# Nanobody variants against a Tissierellia cysteine hydrolase

The target is a cysteine hydrolase from a Tissierellia bacterium.

Target sequence: MLFAIDLQNDYFDPKGKFYIPSAEGIKKRLVDRLQRAVDTGEIIAYTKNIYPEDEYRERSAEVIQWAEDIYPAFKALLRQAEKFEKIHYGIAPEEALKFRTKFEHRKADYESIEFIGVETNVCVLSNVIIVQNIFPDSGLKISPERTAASDPELHRQAINTLAGLKVEVLTHES

Starting nanobody, numbered sequentially along the chain: QVQLVESGGGLVQVGGSLRLSCVVSGSISYLRAMGWYRQAPGKRREMVADINVQGNTDYAGSVKGRFTISRDNAKKTSYLQMNNVKPEDTGVYYCRLEGPFSYWGQGTQVTVSS

All structures and binding effects described here are computed predictions, not measurements.

## The CDR loops and target residues 14–21

Leu31Phe/Arg32Phe/Asn52Leu/Pro100Ala makes the modelled interaction much weaker, leaving no reliable pose. In the parent sequence, CDR2 Asn52 hydrogen-bonds to the backbone of target Pro14 and Gly16, which a leucine side chain cannot do. That may matter, but CDR3 Pro100, which sits against target Tyr89 and Val122, changes too, as do two CDR1 residues that graze target Ser150.

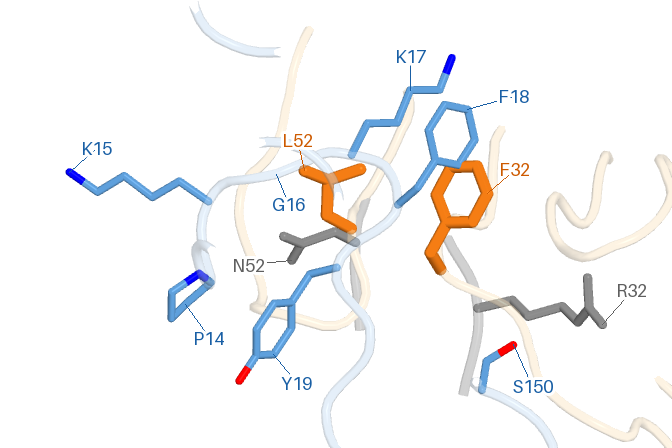
Asn52Leu and Arg32Phe overlaid on the parent pose near target Pro14–Tyr19 and Ser150, with old side chains gray, new ones orange and target residues blue. The close-ups each come from a single predicted structure, whose polar contacts are dashed; the text counts only contacts that most of the models share.

With Ile28Leu/Asp50Gly/Asn52Ile, predicted binding is greatly reduced and the complex is again uncertain. Isoleucine cannot supply the Asn52 hydrogen bonds, and glycine removes the Asp50 salt bridge to target Lys17. Either loss seems likelier to matter than changing Ile28, which only brushes target Asp151.

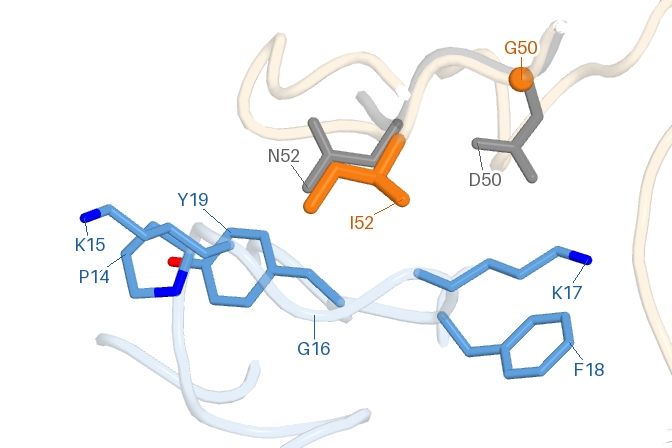
Asn52Ile and Asp50Gly overlaid on the parent pose beside target Pro14–Tyr19.

Ser29Thr/Val53Ala/Pro100Leu underperforms badly in silico, without a dependable pose. Parent Ser29 hydrogen-bonds to the target Ser150 backbone, and Val53 rests on target Tyr19 and Pro21. Alanine offers that patch less nonpolar surface and leucine lacks proline's rigidity, but the effects cannot be separated.

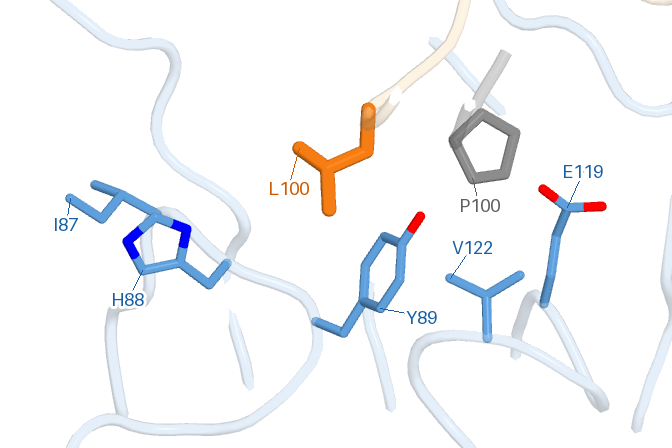
Pro100Leu near target His88, Tyr89, Glu119 and Val122.

Gly99Ala leaves predicted binding essentially unchanged and is not kept. Gly99 skims target Phe18, while alanine makes no lasting contact. The pose moves: binder Tyr30 reaches target Pro21 and Ser150, and Arg32 pairs with target Glu119, but Pro100 leaves target Tyr89. These gains and losses may cancel.

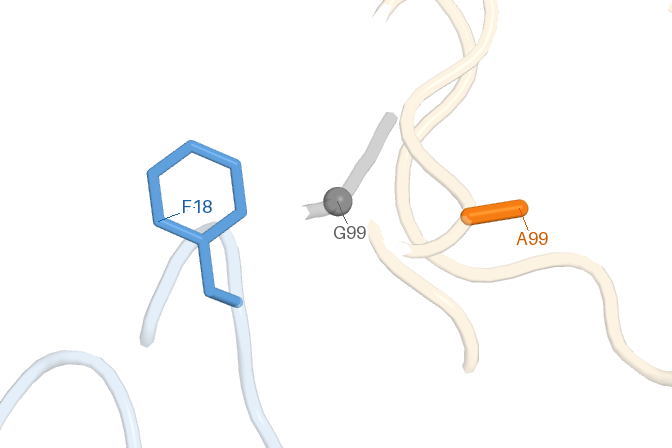
Gly99Ala beside target Phe18.

For Asp50Glu/Val53Leu/Arg96Ser, the predicted effect is strongly negative, and no credible pose emerges. Arg96 has no persistent target contact in this parent. The other mutations preserve chemistry but lengthen side chains facing target Lys17, Tyr19 and Pro21, so a poor fit is one possible cause.

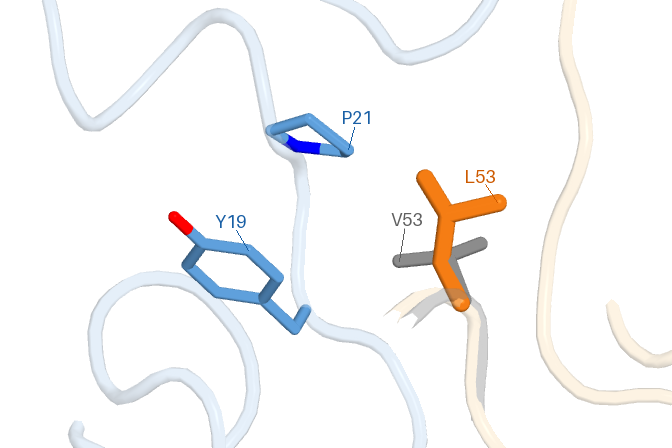
Val53Leu overlaid on the parent pose at target Tyr19 and Pro21.

Gln54Val increases predicted affinity and joins the parent sequence. Glutamine lies against target Pro14 and Tyr19; valine keeps the Tyr19 contact, and framework Tyr37 now meets target Glu58. A compact nonpolar side chain plausibly suits the tyrosine ring better than a flexible amide.

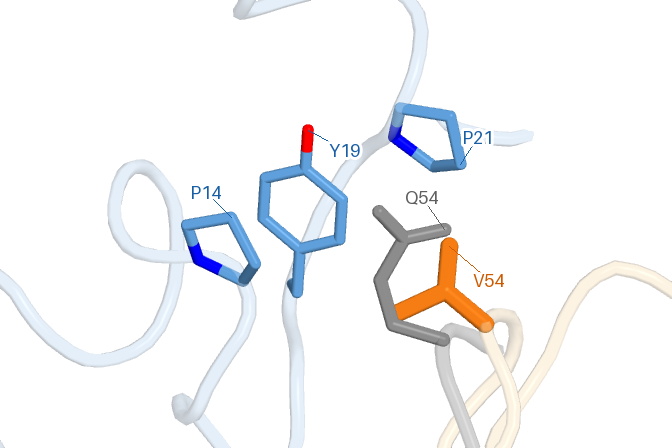
Gln54Val among target Pro14, Tyr19 and Pro21.

## CDR2 and CDR3 around target Lys17 and Tyr89

Predicted affinity decreases sharply with Asn52Trp/Pro100Phe/Phe101Arg, which cannot be placed reliably. A bulky indole replaces the small amide that binds the target backbone, and both CDR3 residues lying against target Tyr89 change. Any of these could be responsible.

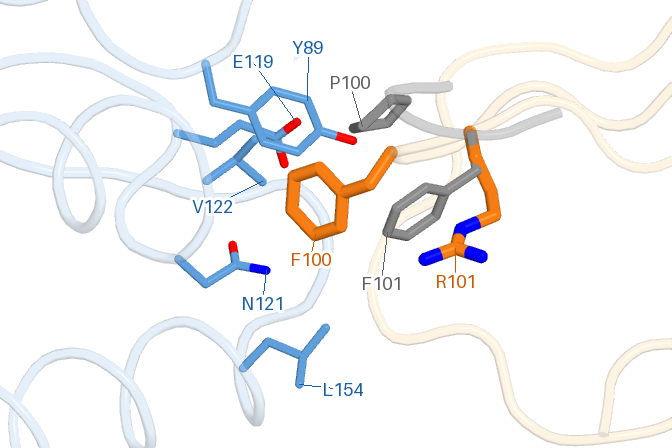
Pro100Phe and Phe101Arg overlaid on the parent pose near target Tyr89, Glu119 and Val122.

The modelled interaction gets weaker with Asn52Val/Asn56Ser/Gly99Asp/Phe101Leu. Val52 touches target Lys17 and Phe18 but loses the backbone hydrogen bonds, and Ser56 drops the bond Asn56 makes to the target Pro14 backbone in this parent. In a shifted pose, Asp99 hydrogen-bonds to target Tyr89, Leu101 moves to target His88, and Tyr30 bonds to target Glu119. These gains apparently fail to offset the loosened CDR2 grip.

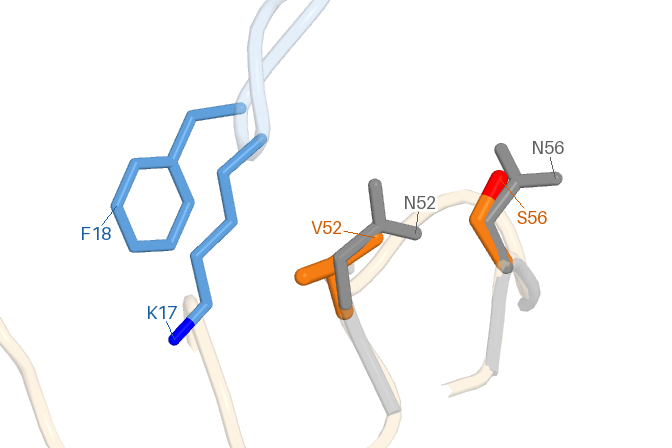
Asn52Val and Asn56Ser near target Lys17 and Phe18, with the parent overlaid on the new pose.

Pro100Tyr has no clear predicted effect, so the parent stays. Tyrosine keeps proline's contacts with target Tyr89 and Val122 and adds Cys123, but the backbone hydrogen bond to Tyr89 disappears, perhaps an even trade.

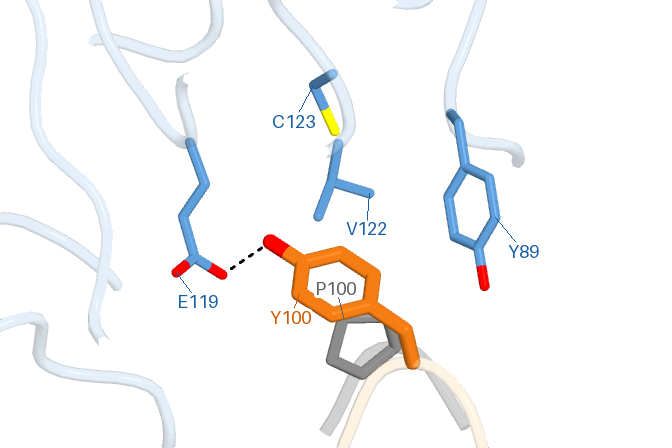
Pro100Tyr with target Tyr89, Glu119, Val122 and Cys123.

Asn56Gly/Glu98Arg/Gly99Arg falls far below the parent in silico and yields no trustworthy pose. Glu98 forms a salt bridge with target Lys17, so arginines at 98 and 99 could turn attraction into repulsion. Glycine also removes the Asn56 amide that bonds to target Pro14.

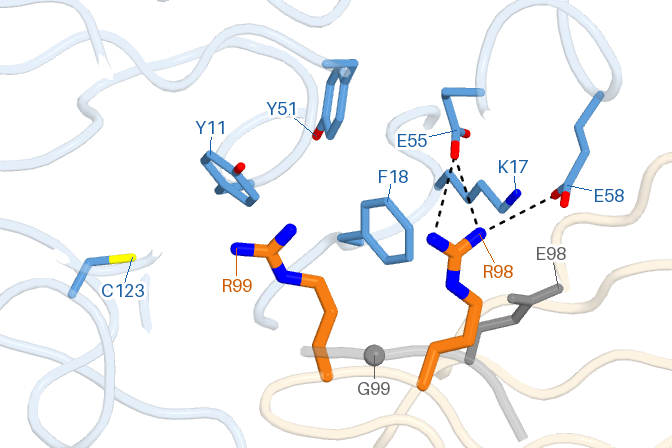
Glu98Arg and Gly99Arg near target Lys17, Phe18, Glu55 and Glu58.

Predicted binding is reduced by Ser29Leu/Arg96Gly/Gly99Leu. The pose shifts, with Leu99 and Ala33 settling against target Phe18, while Leu29 makes no stable contact. However, Glu98 no longer packs against target Lys17, and the salt bridge that Arg96 makes with target Glu58 in this parent is gone. Those losses may outweigh the added nonpolar contact.

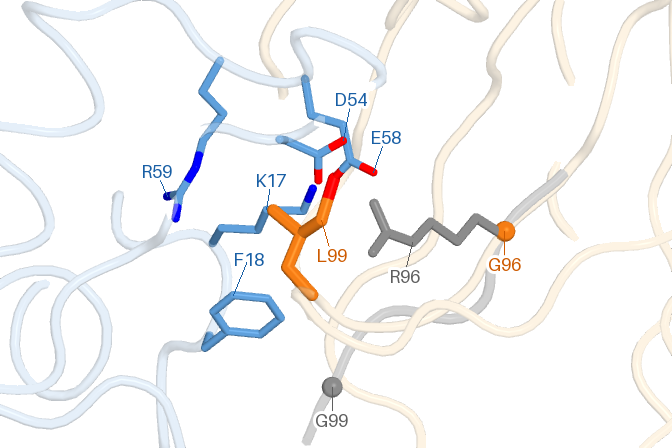
Gly99Leu and Arg96Gly near target Phe18 and Glu58, with the parent overlaid on the new pose.

Asn52Trp on its own has a strongly negative predicted effect, with no convincing pose. This isolates position 52: tryptophan probably neither fits beside target Lys17 nor reproduces the hydrogen bonds to Pro14 and Gly16. It could alone account for the result of the earlier variant containing it.

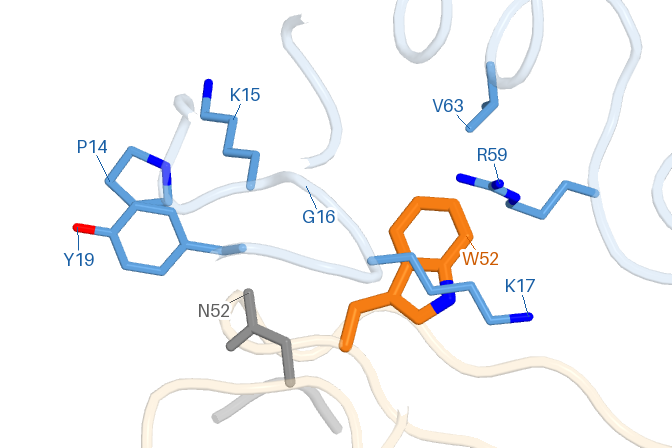
Asn52Trp beside target Pro14, Lys15, Gly16 and Lys17.

Under Ser29Tyr/Asp50Ala/Asn52Trp, the modelled interaction gets far weaker and the pose is unresolved. Ser29 and Asp50 touch the target only lightly in this parent. Since Asn52Trp does as much alone, little can be learned about its companions.

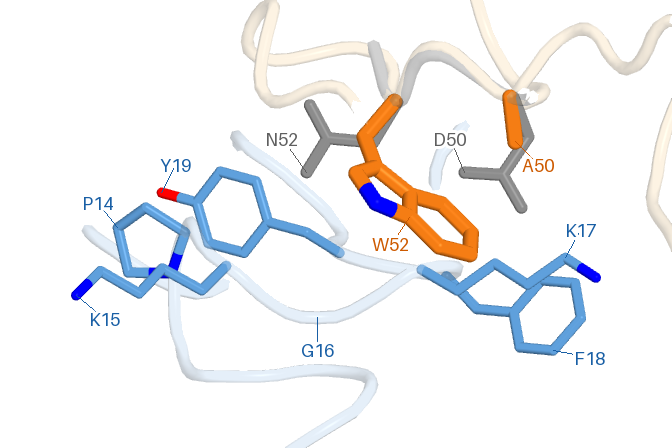
Asn52Trp and Asp50Ala overlaid on the parent pose along target Pro14–Tyr19.

## CDR1 and CDR3 around target Phe18, Glu119 and Asp151

Ala33Val/Asn56Tyr/Pro100Tyr outperforms the parent by a wide margin in silico and replaces it. Where Ala33 grazes target Lys17, valine packs against both Lys17 and Phe18. Tyr56 trades the hydrogen bond to target Pro14 for contact with Lys15.

The pose shifts, and Tyr100 leaves target Tyr89 to lie among Glu119, Val122, Asp151 and Leu154, hydrogen-bonding to Glu119 and the Asp151 backbone. Binder Ser29 bonds to target Asp151, and Arg32 to the target Phe18 backbone. Because Pro100Tyr alone is neutral, the gain requires at least one other mutation, possibly to let the tyrosine reach this site.

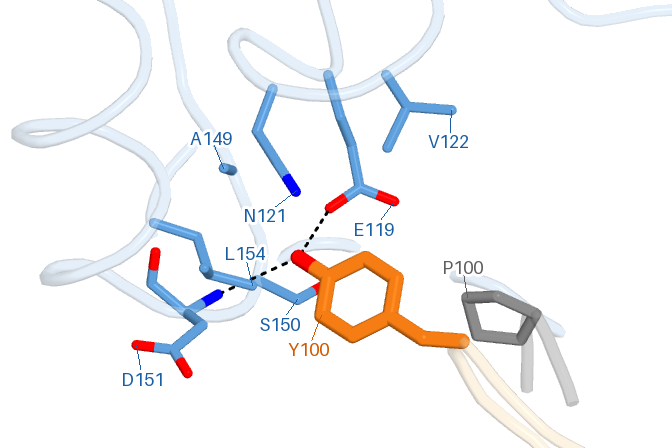
Pro100Tyr among target Glu119, Val122, Asp151 and Leu154, with the parent overlaid on the new pose.

Predicted binding is improved by Tyr30Val/Met34Leu/Glu98Gln/Ser102Asp, and all four mutations carry forward. Glu98 pairs with target Lys17 but also sits near the acidic target Glu55 and Glu58. Neutral glutamine hydrogen-bonds to Lys17 and stays against Phe18, plausibly relieving that repulsion. Val30 keeps the contact with target Ser150 and adds Asp151, while Tyr100 gains a hydrogen bond to target Asn121. Positions 34 and 102 make no sustained contact, and no single mutation can be credited.

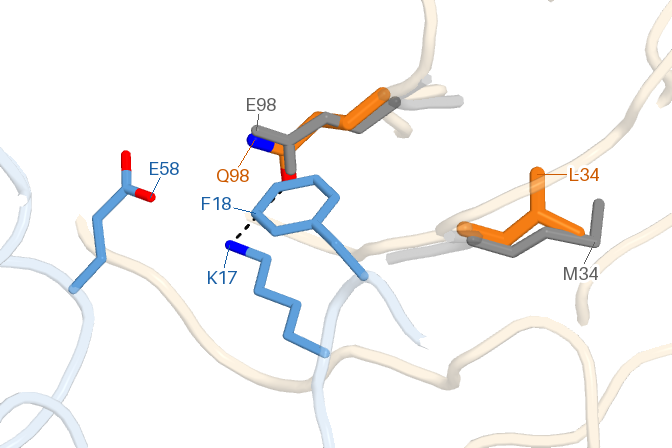
Glu98Gln and Met34Leu, with target Lys17, Phe18 and Glu58.

Ser29Ile/Asp50Phe/Val53Leu/Tyr100Met decreases predicted affinity and is set aside. Ile29 loses the hydrogen bond to target Asp151, Phe50 replaces the salt bridge with packing against target Lys17 and Arg59, and Leu53 keeps target Pro21 but loses Tyr19. Met100 gives up the tyrosine's network, making only a backbone bond to target Tyr89. Nonpolar side chains seem poor substitutes for these polar contacts, though their individual costs are unknown.

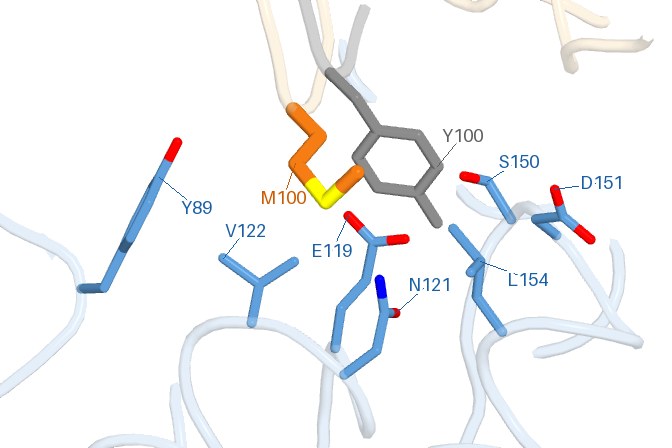
Tyr100Met near target Tyr89, Glu119, Asn121 and Asp151.

## The complex as a whole

The best design carries Tyr30Val/Ala33Val/Met34Leu/Gln54Val/Asn56Tyr/Glu98Gln/Pro100Tyr/Ser102Asp. Its modelled interface is confident, and its predicted binding is far stronger than that of the starting nanobody.

Final sequence: QVQLVESGGGLVQVGGSLRLSCVVSGSISVLRVLGWYRQAPGKRREMVADINVVGYTDYAGSVKGRFTISRDNAKKTSYLQMNNVKPEDTGVYYCRLQGYFDYWGQGTQVTVSS

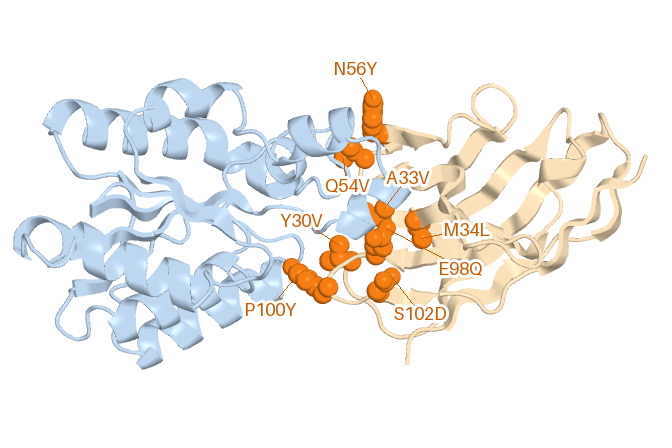
The final complex, with the target pale blue, the binder pale orange and side chains that differ from the start shown as orange spheres.

## What the predictions favor

Along target residues 14–21, the predictions favor a small polar anchor surrounded by nonpolar packing. Binder Asn52 bonds to the target backbone, and every variant replacing it underperforms in silico, although only tryptophan is tested alone. Valines at 33, 53 and 54 cover target Phe18, Tyr19 and Pro21, and Tyr56 rests on target Lys15. Target Lys17 is met by an acid at binder position 50 and a neutral amide at 98, while target Glu58 pairs with binder Arg96 and Tyr37.

Around target Glu119, Asn121 and Asp151, the models favor Tyr100, whose ring packs and whose hydroxyl can hydrogen-bond, provided it is accompanied by Val33 and Tyr56. Binder Ser29 and Arg32 add polar links to target Asp151 and Glu119, respectively.

The predictions argue most clearly against tryptophan at 52. More tentatively, because the evidence comes from combined mutations, they disfavor other nonpolar residues there, arginines at 98 and 99, removing Arg96, and exchanging the polar groups at 29, 50 and 100 for hydrophobic ones.